We start with a nanobody of 122 residues, sitting against the small ribosomal subunit protein uS19 from Leptospira biflexa serovar Patoc.

Here is the target: MARSLKKGPFIDDHLMKKITKLNSEGKKTPFKSWSRRSTIYPDMIGHTVMIHNGKAFVPVYVNENMIGHKLGEFAPTRTFKGHGGDKKVAKK

And here is the starting design: EVQLVESGGGLVQPGGSLRLSCAASGFTFKRFHLSWVRQAPGKGLEWIGEINYDQTTYYNPSLKSLVTISRDNSKNTLYLQMNSLRAEDTATYYCTAWREDEADSDIVDMYWGQGTTVTVSS

Every structure and outcome that follows is computed, and none is measured at the bench. Residues are numbered sequentially along each chain, without an antibody numbering scheme.

The nanobody meets the target in two regions. Its CDR3 loop runs alongside the target's T29 to K32, with loop residues D106 and V108 making backbone hydrogen bonds to the target's K32 and P30. The binder's W98, V108 and M110 gather around the target's M50, while its E100 and D104 form salt bridges with the target's K32 and K18, respectively. In the second region, the binder's framework residues W47, N60 and P61, with Y58 of CDR2, cover a surface that includes the target's A56, V58 and P76. We compare each variant with the reference, the best design so far.

We begin with W98->M in CDR3, which ranks far worse. The tryptophan rests against the target's K32, M50 and F57, and with methionine the nanobody can no longer be placed reliably. Methionine is hydrophobic too, but thin and flexible, so the likely lesson is that this patch needs a broad, rigid ring. We keep W98.

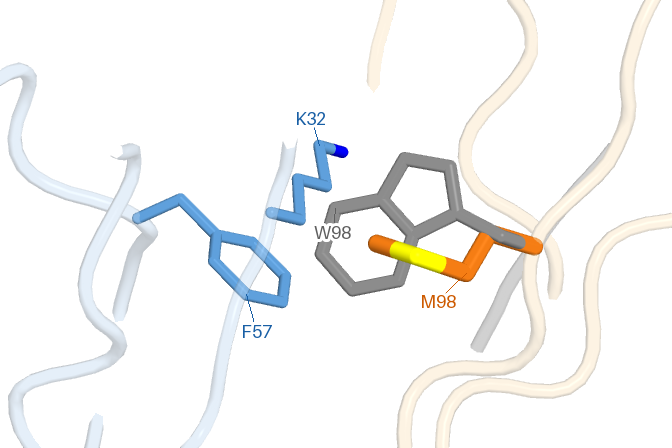
W98->M near the target's K32 and F57, with the old binder laid onto the new pose, the old side chain gray, the new one orange and target residues blue. These views use one predicted model apiece and draw its polar contacts as dashes; some don't hold up in repeat predictions, and the text doesn't count them.

Next is I107->E, also in CDR3, and it ranks far worse than the reference. Isoleucine lies against the target's K18 and T29, whereas the glutamate variant has no dependable pose. An acid beside a lysine sounds sensible, but in this loop the loss of a branched, nonpolar side chain may cost more than the charge returns. The starting design stays.

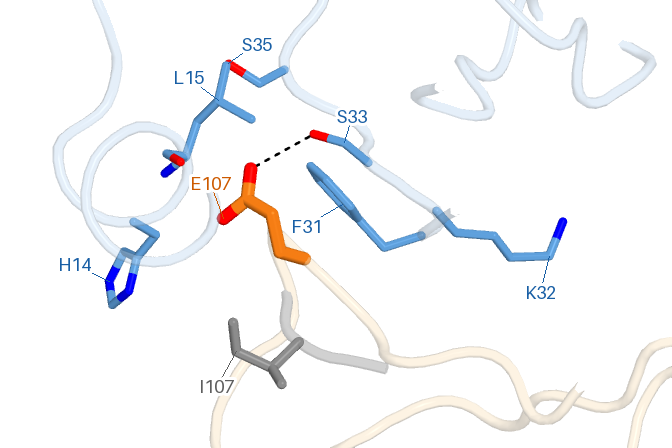
I107->E, with the old binder overlaid on the new pose, among target residues including H14, F31 and K32.

Now we pair L34->M in CDR1 with E100->D in CDR3, and the variant ranks worse. Position 34 has no lasting contact with the target either way. Aspartate at 100 keeps the salt bridge to the target's K32 but, being one carbon shorter, no longer lies along that lysine. Elsewhere the binder's V37 and L45 pick up contacts, while its W47, Y58 and P61 each give some up. The reduced packing may matter, though we cannot separate the two mutations. Neither is kept.

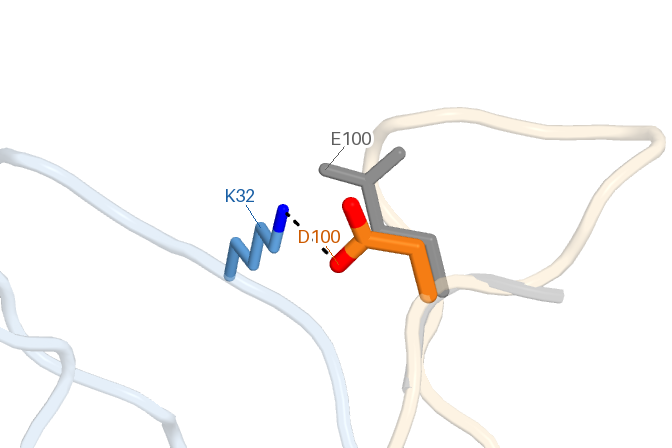
E100->D beside the target's K32.

Combining I107->E with M110->L, both in CDR3, gives a variant that ranks better. E107 preserves isoleucine's contacts with the target's K18 and T29 and adds a salt bridge to K18. L110 stays against the target's P30 and M50 but lets go of P59, and the binder's E50 now meets the target's A56.

Remember that the same glutamate ranks far worse alone, so leucine at 110 changes how it is received. Perhaps the more compact side chain lets the loop settle where the acid can reach its partner. We have no variant with leucine alone, so we cannot say how much the glutamate adds. Both mutations go into the new reference.

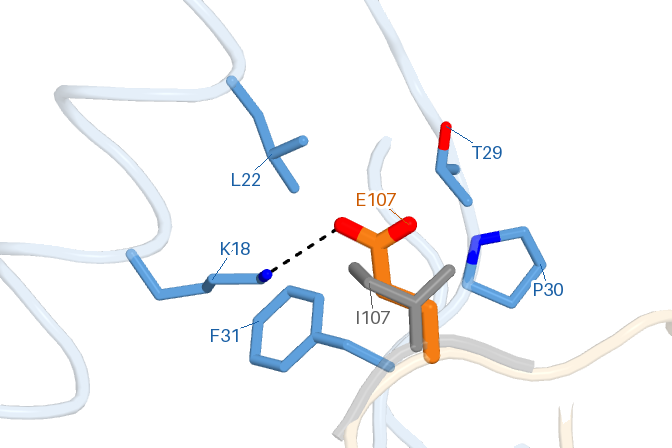
I107->E with the target's K18, L22, T29, P30 and F31.

Moving to CDR2, we have Y53->T, which ranks far worse. The tyrosine makes no consistent contact with the target, yet with threonine the placement of the whole nanobody becomes uncertain. The contacts do not explain this, and the reference is unchanged.

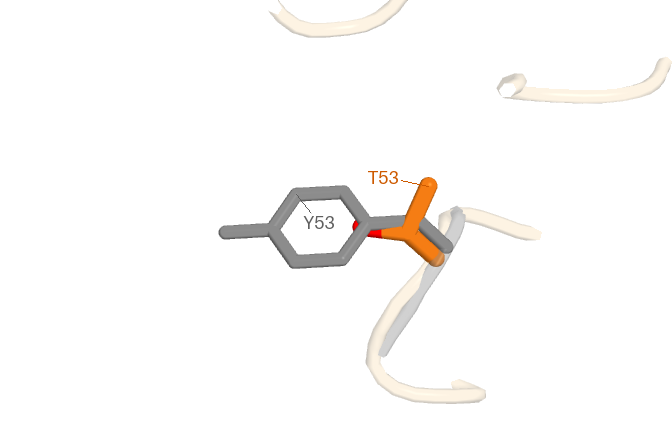
Y53->T, with the old binder laid onto the new pose and no target residue near enough to draw.

What about E100->P in CDR3? It ranks far worse. Glutamate both lies against the target's K32 and pairs with its charge, and the proline variant yields no trustworthy pose. Proline removes the charge and restricts the backbone, and either could unsettle the loop. We keep E100.

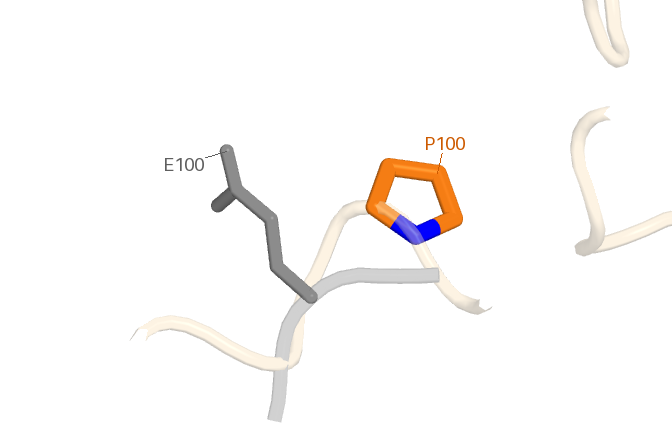
E100->P, with the old binder overlaid on the new pose and no target residue within drawing range.

With E107->H, the design ranks worse. Histidine hydrogen bonds to the target's K18 and touches T29 and F31, but the salt bridge is gone. The nanobody also moves: its Y53 and D54 reach the target's K91, while its W47 leaves the target's P76 and its L110 leaves the target's M50. A mostly neutral ring seems a poorer partner for K18 than an acid, and the new contacts apparently do not compensate. E107 stays.

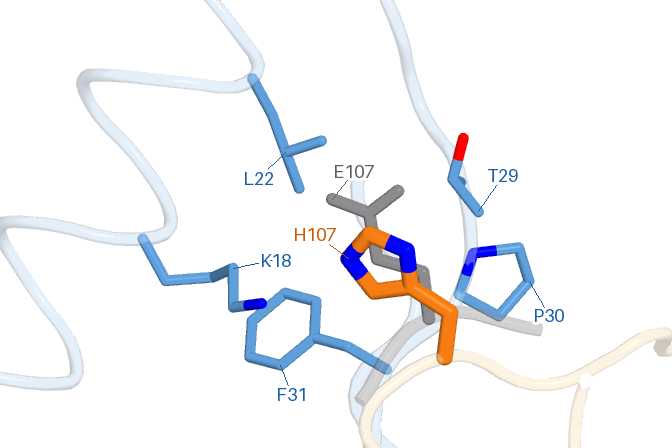
E107->H among the target's K18, L22, T29, P30 and F31.

The next variant carries H33->N in CDR1 together with E107->D, and ranks far worse. H33 has no regular partner on the target, while E107 engages the target's K18 and T29. After the double change, the pose is too uncertain to read. It is tempting to blame the residue at the interface, but this variant alone cannot tell us. Both mutations are dropped.

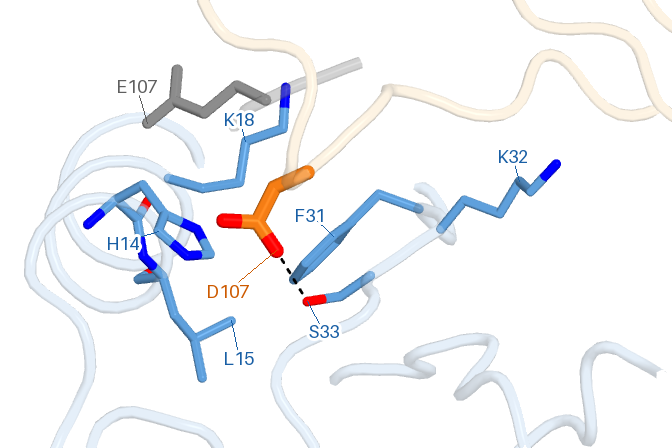
E107->D, with the old binder laid onto the new pose, near target residues including K18, F31 and K32.

Taken by itself, H33->N ranks far worse, so it is enough to cause a large drop. Neither histidine nor asparagine holds a contact with the target, yet the nanobody sits differently. Its Y58 and Y59 reach the target's R78 and F80, while its E100 loses the salt bridge to the target's K32 and its V108 no longer nestles against the target's P30. We might infer that H33 supports the binding loops from within the nanobody, and it remains in the reference.

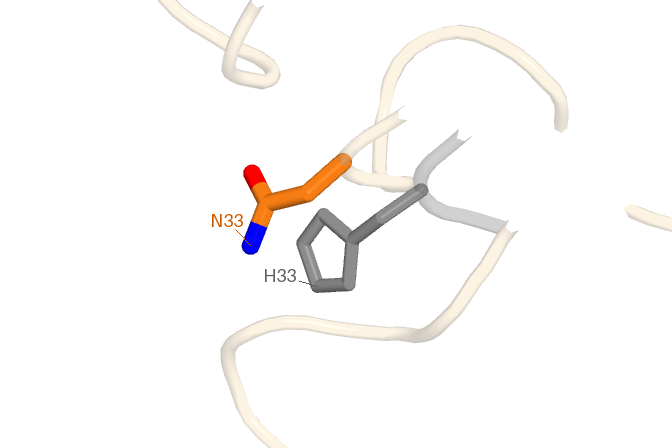
H33->N, with no target residue close enough to appear.

Back in CDR3, D104->E ranks about the same. In the current reference, D104 only grazes the target's K18, and the longer glutamate merely brushes K18 and K21. New contacts from the binder's N60 and W112 to the target's K87 and K92 bring no clear benefit. This looks like an edge position where either acid will do, and we stay with aspartate.

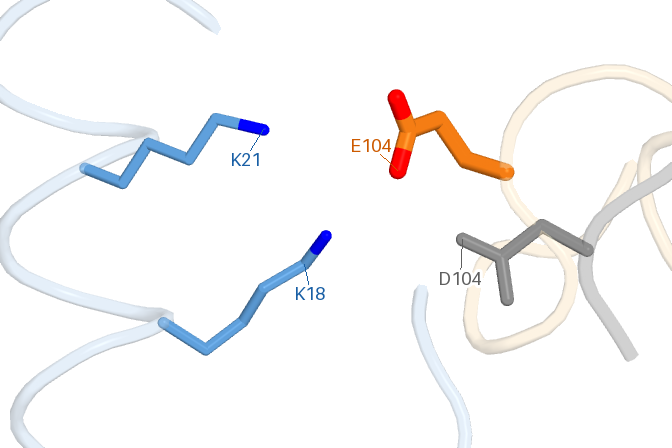
D104->E beside the target's K18 and K21.

A few residues along, we have D101->I, and this variant ranks better. Aspartate has no stable contact with the target, while isoleucine lightly touches the target's T29. Over in the framework, the binder's P61 gains a contact with the target's T79. So light a touch is a thin explanation, and removing an unpaired charge or adding a branched side chain may also favor a useful loop shape. I101 joins the reference.

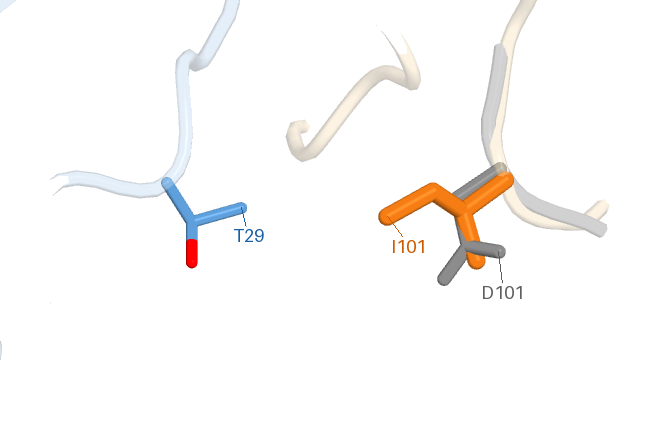
D101->I next to the target's T29.

In CDR1, S35->L ranks worse. Serine just reaches the target's P59, and leucine makes fuller contact with it. Other contacts appear too, but the binder's W112 loses that same proline and its W47 loses the target's A56. The larger side chain plausibly acts as a wedge, making its own contact at the expense of those tryptophans. We keep serine.

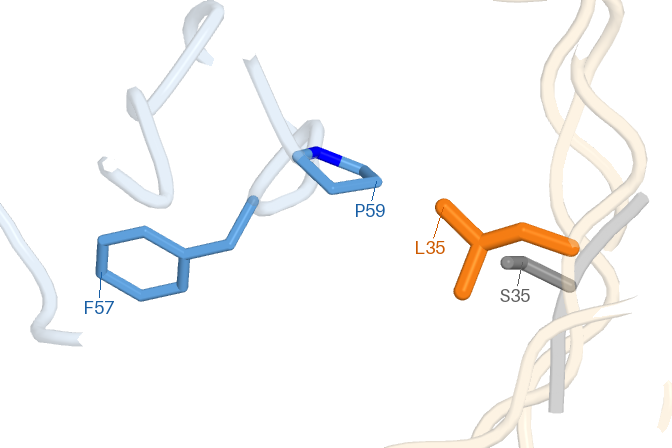
S35->L with the target's F57 and P59.

Now take E107->D without a second mutation: it ranks worse. Aspartate still forms the salt bridge with the target's K18 and still touches T29, but it no longer lies along the lysine. The neighboring binder residue, D106, also loses its own salt bridge to K18. Charge alone seems insufficient here, and glutamate's extra carbon probably supplies both reach and packing. The reference keeps E107.

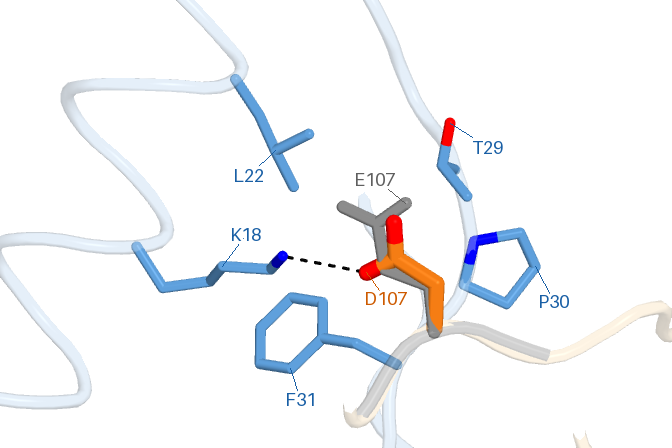
E107->D among the target's K18, L22, T29, P30 and F31.

We return to Y53->T, which on this reference ranks slightly better. Neither residue contacts the target consistently, and the binder's P61 loses its contact with the target's T79, so the interface offers no evident reason for the gain. The only sequence difference from the earlier attempt, which ranks far worse, is D101->I. That suggests the effect depends on the rest of the binder, though variability in the prediction may contribute. T53 is carried forward.

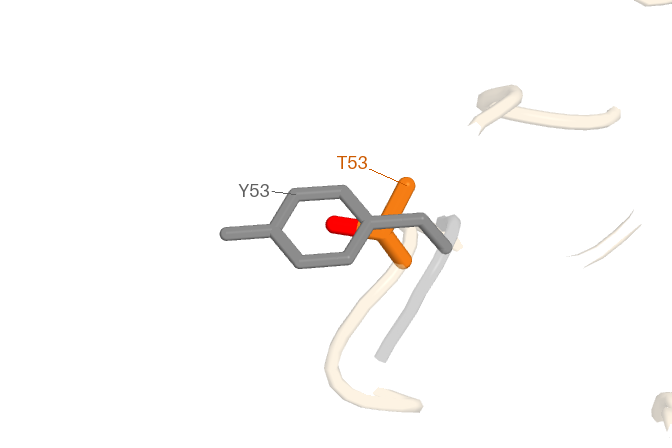
Y53->T, with no target residue near enough to be shown.

With D109->E in CDR3, the ranking is essentially unchanged. Neither acid has a steady partner on the target. The binder's G44 and L45 gain backbone hydrogen bonds to the target's terminal K92, while its E50, W98 and W112 lose contact with the target's A56, K32 and P59, respectively. These changes may simply offset each other, and the mutation is not kept.

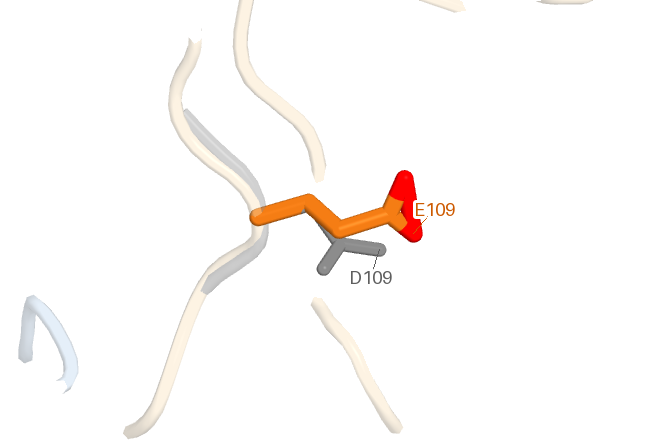
D109->E, with no target residue in drawing range.

Applied to the current reference, L34->M with E100->D ranks about the same. As before, position 34 stays out of the interface, and aspartate keeps the salt bridge to the target's K32 while giving up the packing. The binder's E46 now touches the target's K88, but like charges also approach each other, and the binder's W98 slips off K32. The pair that ranks worse in the starting design is tolerated here, for no reason the contacts make clear. The reference stands.

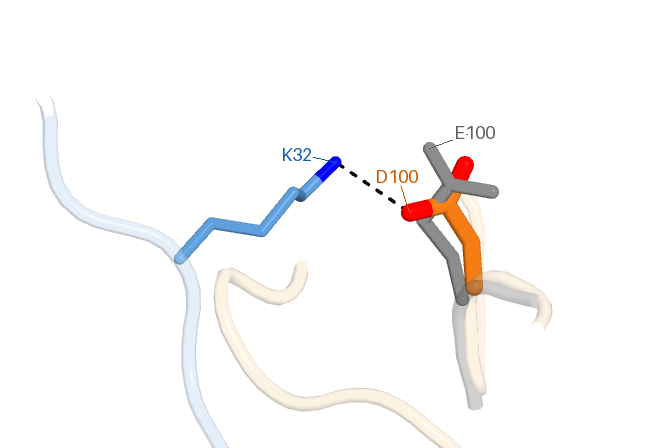
E100->D and the target's K32.

The best design overall therefore carries Y53->T, D101->I, I107->E and M110->L. It ranks far better than the start, and its predicted interface is moderately confident.

Here is its sequence: EVQLVESGGGLVQPGGSLRLSCAASGFTFKRFHLSWVRQAPGKGLEWIGEINTDQTTYYNPSLKSLVTISRDNSKNTLYLQMNSLRAEDTATYYCTAWREIEADSDEVDLYWGQGTTVTVSS

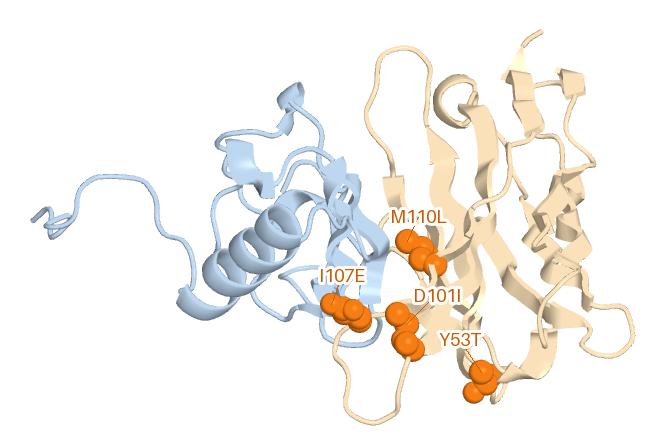
The whole final complex, with the target pale blue, the binder pale orange and the side chains that differ from the start as orange spheres.

So what does this target want from a binder? The predictions favor a CDR3 whose backbone, at 106 and 108, pairs with the target's K32 and P30, and whose nonpolar side chains surround the target's M50: a broad tryptophan at 98, valine at 108 and leucine at 110. They favor acids facing the target's lysines, with binder residues 106 and 107 at K18 and residue 100 at K32. At 107, glutamate does better than aspartate or histidine, but it succeeds only in company with L110. At 100, aspartate can be tolerated but shows no advantage. Isoleucine is preferred to aspartate at 101, and threonine at 53 offers a slight gain that depends on context. The binder's W47, Y58, N60 and P61 supply the second contact region, although no variant tests them.

The predictions disfavor methionine in place of the ring at 98, proline at 100, the bulk of leucine at 35 and asparagine at 33, even though that position has no steady hold on the target. They also counsel judging each mutation in the design that will carry it, because the same change can rank very differently once other residues have changed.